Substitutions in a minibinder against a SchA/CurD-like domain-containing protein

The target was a SchA/CurD-like domain-containing protein from Actinomycetes.

Target sequence: MGNLQRLAIMFRIKPGTEDKVKDLLANYSAPEYVAADGTRMVSTSVFMKGQTVVRMIEIDGNVPALMAHLSQDPNIQHVELELDKYVVEEDRRDASTPEGAREFFFRMGMEHVTTRRAPAGATA

Starting binder sequence: NSKEFEKLTEKELMALINRYAELEAEGSPELEKEFKEVFERLRRAMPAGYLNMGDYSIQEAINQ

The predicted pose of the binder on its target:
């Protein structure tokens, strides 16, 4: 419970699609936040600067369990399929092989450097 | 570009994810057929951005 995990990815979108991507990522229907094993998606954040998009997720529990849960959510599947239309060719990988999928992950994944959090029960 | 993902239970998908991570860490040529089969199941079941969850799981196990 006190071991929150944070994952972030960065990718680029096609020129001129910024407003479409912003609208898509700001307005999609929420998934279920709790996986079958009780793992929670604590938060998800999206940041954009020009054609660059950063997506972060904060997870309480088992990362693979949450990913399995989210990947089967119809709202998430819809968002990912629509998003693929806007991602630049260089950042879209045909992940038809394990090697391609691994390269995609390492190219777009961001190193977690640090998290600082206010102590629980800090005064208001 | 209508794509329909194979529907799996979360338990089934977790089992595939864990097996994928094991096979990737092993790197054994004798298991390559199974590795590719597990990967193909994952690819049919989840969006492309989720296919790297085995690598996340391996990294977390190593960091503990």
């Amino acid at each position: 419970m006190g071991n929150l995990q944070r994952l972030a990815i960065m990718f680029r979108i096609k020129p001129g699609t910024e407003d479409k991507v912003k609208d898509l990522l700001a307005n999609y229907s929420a998934p279920e936040y709790v996986a079958a094993d009780g793992t929670r998606m604590v938060s998800t954040s999206v940041f954009m600067k020009g054609q660059t998009v950063v997506r972060m997720i904060e997870i309480d529990g088992n990362v693979p369990a949450l990913m399995a849960h989210l990947s089967q959510d119809p709202n998430i599947q819809h968002v990912e399929l629509e998003l693929d239309k806007y991602v630049v060719e260089e950042d879209r990988r045909d992940a038809s092989t394990p090697e391609g999928a691994r390269e995609f992950f390492f190219r777009m994944g961001m190193e977690h450097v640090t998290t600082r959090r206010a102590p629980a029960g800090a005064t208001a | 570009n209508s794509k329909e993902f194979e529907k799996l239970t979360e338990k089934e998908l977790m089992a595939l994810i864990n097996r994928y991570a094991e096979l990737e860490a092993e790197g054994s040529p004798e298991l390559e057929k199974e590795f590719k089969e597990v990967f193909e199941r994952l690819r049919r079941a989840m969006p492309a951005g989720y296919l790297n969850m085995g690598d996340y799981s391996i990294q977390e196990a190593i960091n503990q």

All structures and changes in binding described here were predicted by computation, and none was measured.

The first variant carried the binder substitution Y50S, and predicted affinity fell sharply. In the starting design, Y50 on the binder's third helix lay against target M67, L70 and I76. With serine, the binder could not be placed reliably, probably because so small and polar a side chain could not cover this hydrophobic patch.

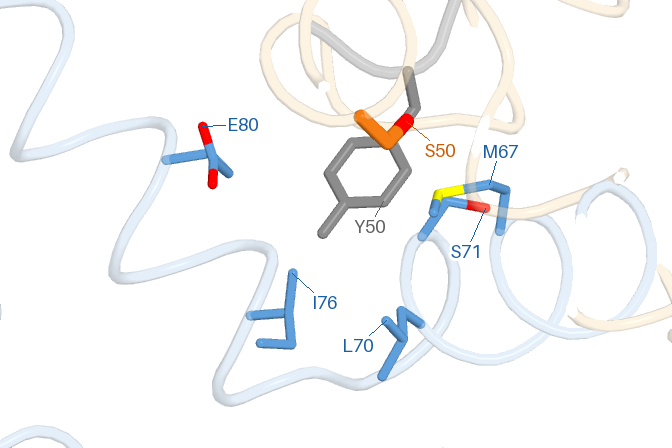
Y50S overlaid on the starting pose near target M67, L70 and I76, with the old side chain gray, the new one orange and target residues blue. Only one of the repeated predictions is pictured each time, with dashes for its possible hydrogen bonds; the text counts only contacts that most of the models share.

M14W made the binder far less likely to bind, by the model. M14, on the first helix, had rested on target A65, and the variant had no dependable bound arrangement. A rigid indole may not have fitted where flexible methionine lay close to the target helix.

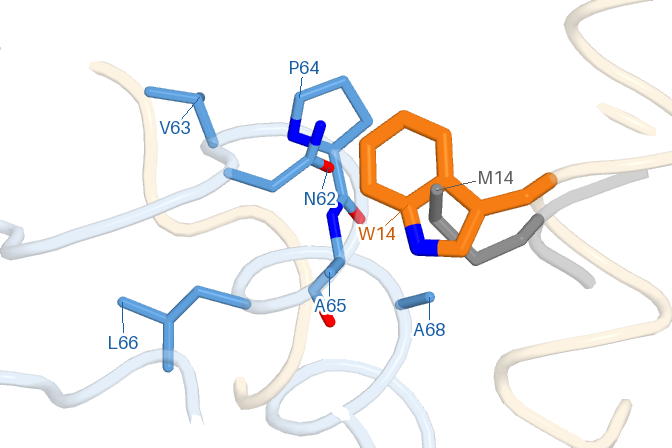
M14W overlaid on the starting pose, with target P64, A65 and A68.

With F39I, in the binder's second helix, computed binding went down steeply. The phenylalanine had covered target S96, T97, P98 and A101, where a loop runs into a helix. No convincing complex emerged with isoleucine, suggesting that hydrophobicity alone could not replace the ring's reach and flat face.

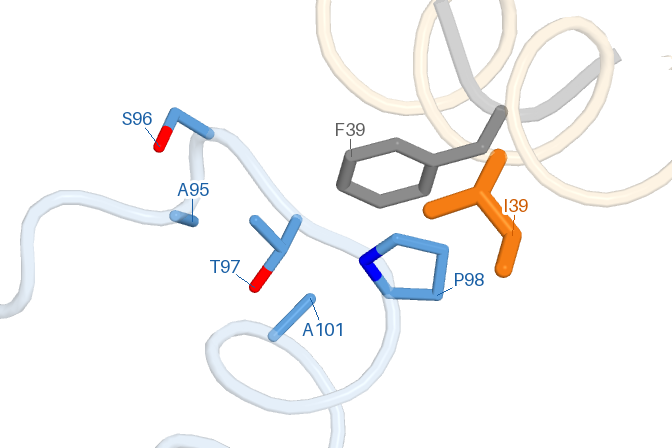
F39I superimposed on the starting pose beside target S96, T97, P98 and A101.

L13R brought a large fall in predicted affinity. L13 on the first helix had packed against target A68 and Q72, whereas the arginine variant's position on the target was uncertain. A long, charged side chain was presumably hard to bury between the two helices.

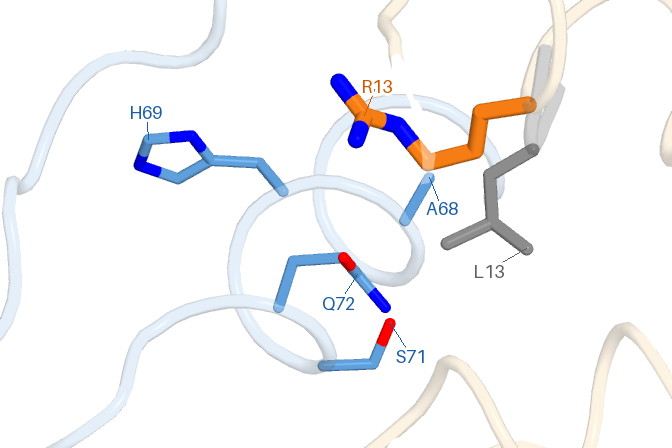
L13R laid onto the starting pose, with target A68 and Q72.

Computed binding also went far down with M46R. M46, in the loop before the binder's third helix, had touched target S71. The variant yielded no trustworthy complex, and one possible reason was that arginine, although similarly flexible, put a charge where a nonpolar side chain had packed.

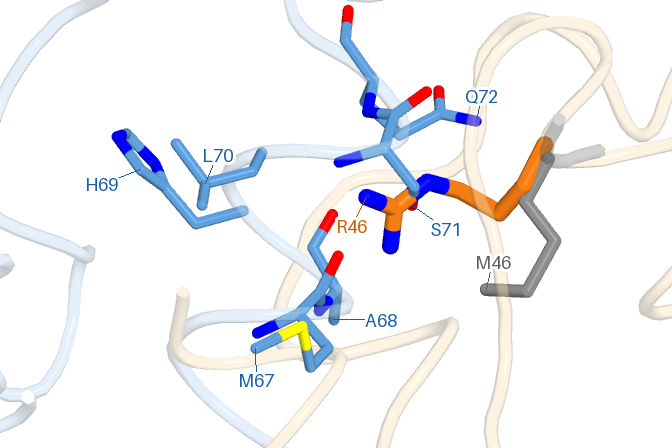
M46R overlaid on the starting pose near target M67, S71 and Q72.

The E24Y variant was much less likely to bind, by the model. E24 on the first helix had formed a salt bridge with target R102. Tyrosine could not supply the negative charge, which may explain why no clear binding mode was found.

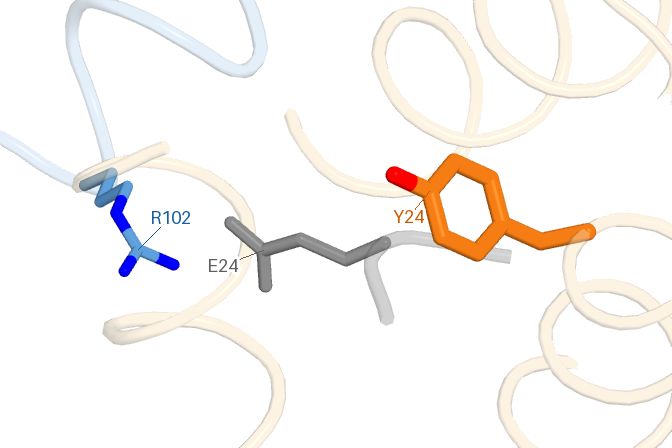
E24Y superimposed on the starting pose beside target R102.

E10R lowered predicted affinity greatly. Binder E10 had both hydrogen-bonded to and packed against target H69, and the variant could not be positioned with confidence. Exchanging a hydrogen-bond acceptor for a longer, positively charged donor probably disrupted that pairing.

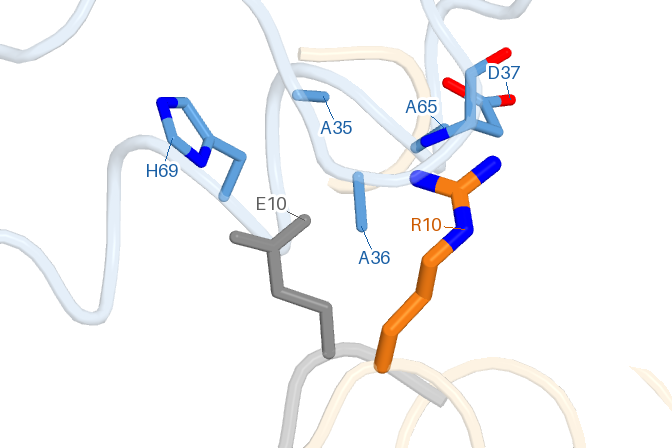
E10R laid onto the starting pose, with target A36, D37 and H69.

With M14R, computed binding went down sharply. No reliable complex was obtained to show what became of the contact with target A65. Arginine and tryptophan are both larger than methionine, so limited room could account for both results. The starting design remained the running best.

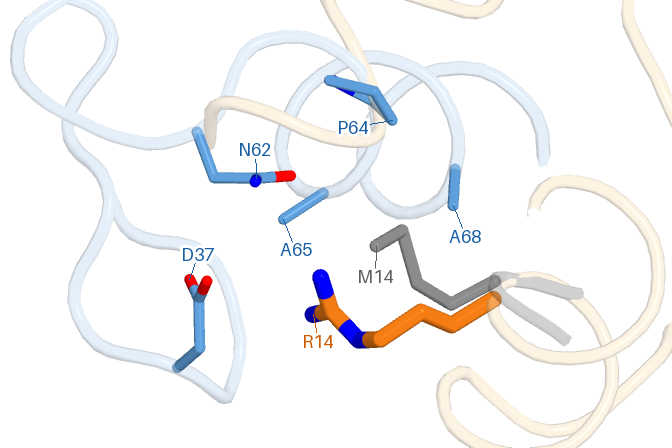
M14R overlaid on the starting pose near target P64, A65 and A68.

D55V, in the binder's third helix, produced a large rise in predicted affinity. D55 had lain against target F105, whereas V55 made no consistent contact with the target. The binder shifted, bringing its N52 against target F104, M53 against target F105 and Y56 against target A101, while its I17 left target A68. The benefit may therefore have come from removing a charge from an aromatic surface and letting neighboring residues settle there. This variant became the running best, and D55V was carried forward.

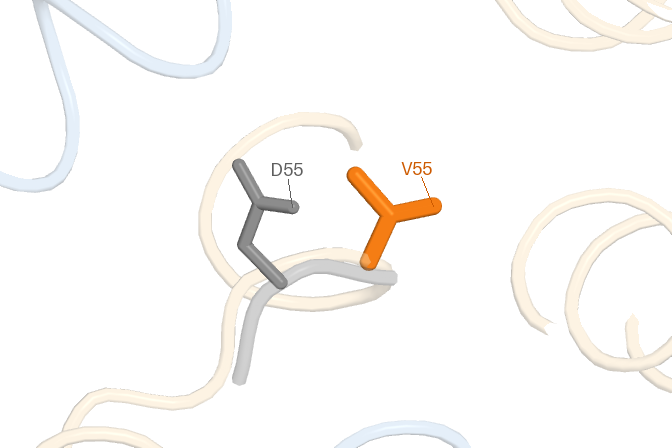
D55V with the previous binder laid onto the new pose, and no target residue near enough to be drawn.

Against this new running best, F39T was far less likely to bind, by the model. Threonine touched target A101 and F105 but gave up the ring's contacts with target S96, T97 and P98. The binder moved, and its E10 and F35 lost target A36 and P98, respectively. As with isoleucine, a short, branched side chain seemed unable to span the site.

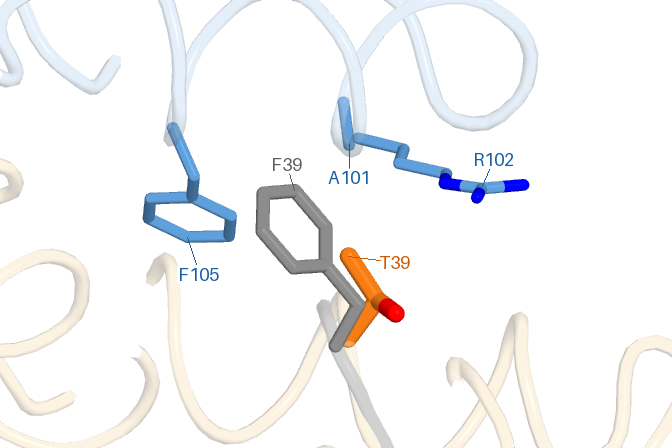
F39T with the previous binder laid onto the new pose, near target A101, R102 and F105.

Predicted affinity fell steeply with F39Q. Glutamine reached only target F105, and the repositioned binder lost the backbone hydrogen bonds from its L8 and A45 to target Q72. Together, the substitutions at binder position 39 pointed to a need for a broad aromatic surface.

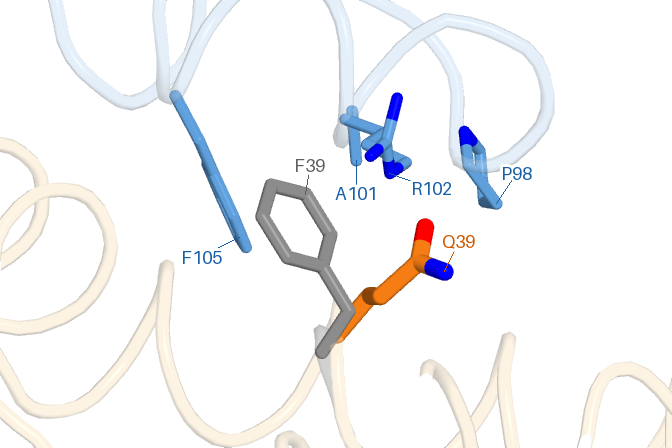
F39Q with the previous binder superimposed on the new pose, beside target P98, A101 and F105.

M46S sent computed binding far down. In the running best, M46 packed against target M67 and S71, and serine kept only the S71 contact. The pose changed, separating binder F39 from target A101 and binder P47 from target S71. Taken with M46R, this suggested that the position needed both length and nonpolar character.

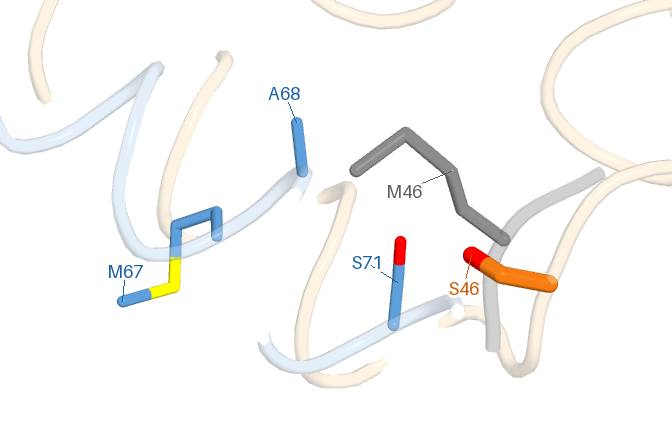
M46S with target M67, A68 and S71.

With G54A, predicted affinity rose. Glycine in the binder's third helix had only grazed target P64 and M67, while alanine packed against both. Binder M53 gained contacts with target I57 and V63, and V55 reached target A101, although some contacts of binder L8, L13 and M14 were lost. The added methyl group probably filled a small gap and may also have steadied the helix. The variant carrying both G54A and D55V became the running best.

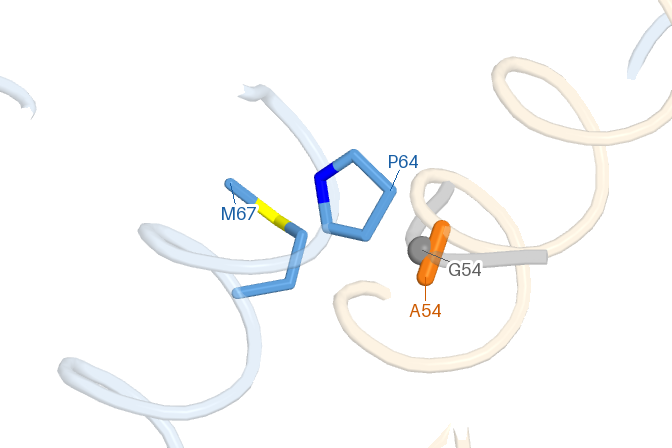
G54A beside target P64 and M67.

A54L made the design less likely to bind, by the model. Leucine touched the same target residues as alanine, P64 and M67. Elsewhere, contacts with target Q72 were gained, but binder F39, N52 and S57 parted from target A101, F105 and P64, respectively. The space appeared to suit a methyl group, with the larger side chain disturbing the surrounding packing.

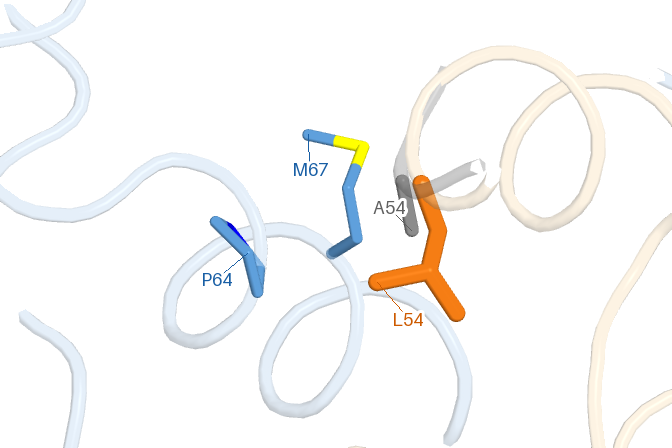
A54L beside target P64 and M67.

Computed binding went down greatly with E24I. The salt bridge to target R102 gave way to a nonpolar contact with target F106, and the binder shifted, losing the packing of its Y20 on target P98 and its R43 on target S96. Both uncharged substitutions at this position fared badly, which supported a role for the charge pair.

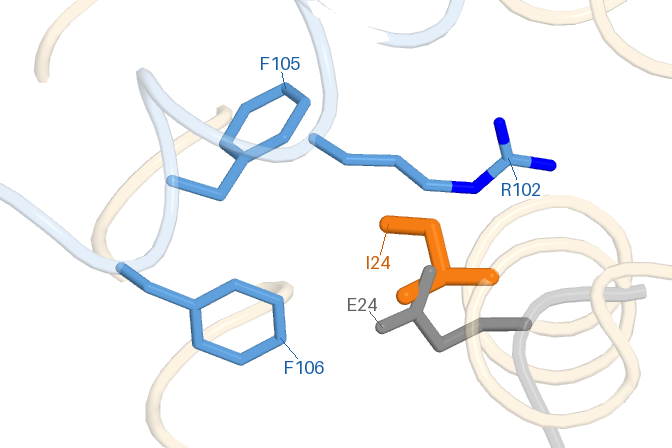
E24I with the previous binder laid onto the new pose, near target R102, F105 and F106.

P47A lowered predicted affinity. This binder loop proline had contacted target S71, Q77 and E80, of which alanine retained only E80. Binder N52 also lost its packing against target A101 and F105. The proline ring probably supplied both contact surface and a rigid lead into the third helix.

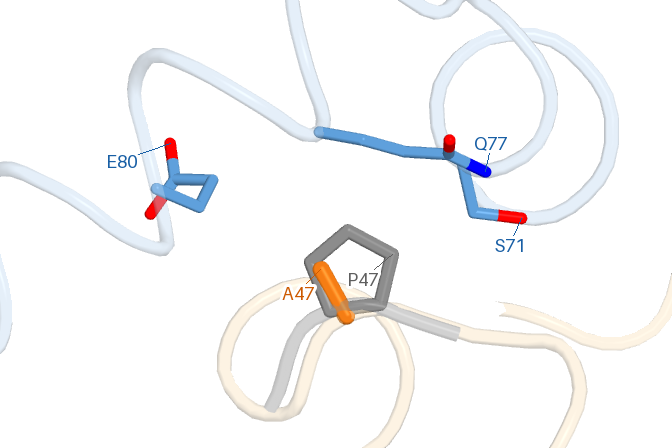
P47A with target S71, Q77 and E80.

M53T left computed binding essentially unchanged, and the running best was kept. Binder M53 had reached target L7, I57, V63, M67 and F105, whereas threonine touched only M67 and F105. The contacts did not explain why this loss of packing had so little effect.

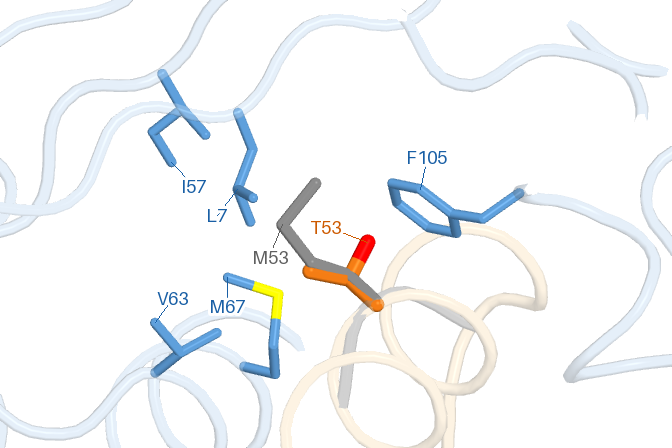
M53T with target L7, I57, V63, M67 and F105.

The best design overall combined G54A and D55V, and its predicted affinity was far above that of the starting design.

Final binder sequence: NSKEFEKLTEKELMALINRYAELEAEGSPELEKEFKEVFERLRRAMPAGYLNMAVYSIQEAINQ

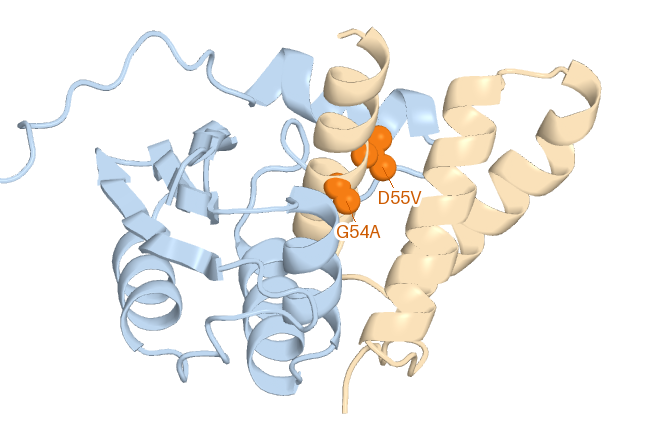
The whole final complex, with the target pale blue, the binder pale orange and the substituted side chains A54 and V55 as orange spheres.

The predictions favored a binder with a nonpolar interface anchored by two aromatic residues, Y50 against target M67, L70 and I76, and F39 across target S96, T97, P98 and A101. They also favored leucine at binder position 13 and methionine at 14, facing target A68 and A65, and methionine and proline at loop positions 46 and 47, beside target S71. Glutamate was preferred at binder positions 10 and 24, paired with target H69 and R102. In the third helix, alanine suited position 54 better than glycine or leucine, valine suited position 55 far better than aspartate, and position 53 accepted either methionine or threonine. The predictions argued against shrinking the side chains at binder positions 39, 46, 47 and 50, adding bulk at 14, placing arginine at 10, 13, 14 or 46, removing the charge at 24, or setting an aspartate against target F105.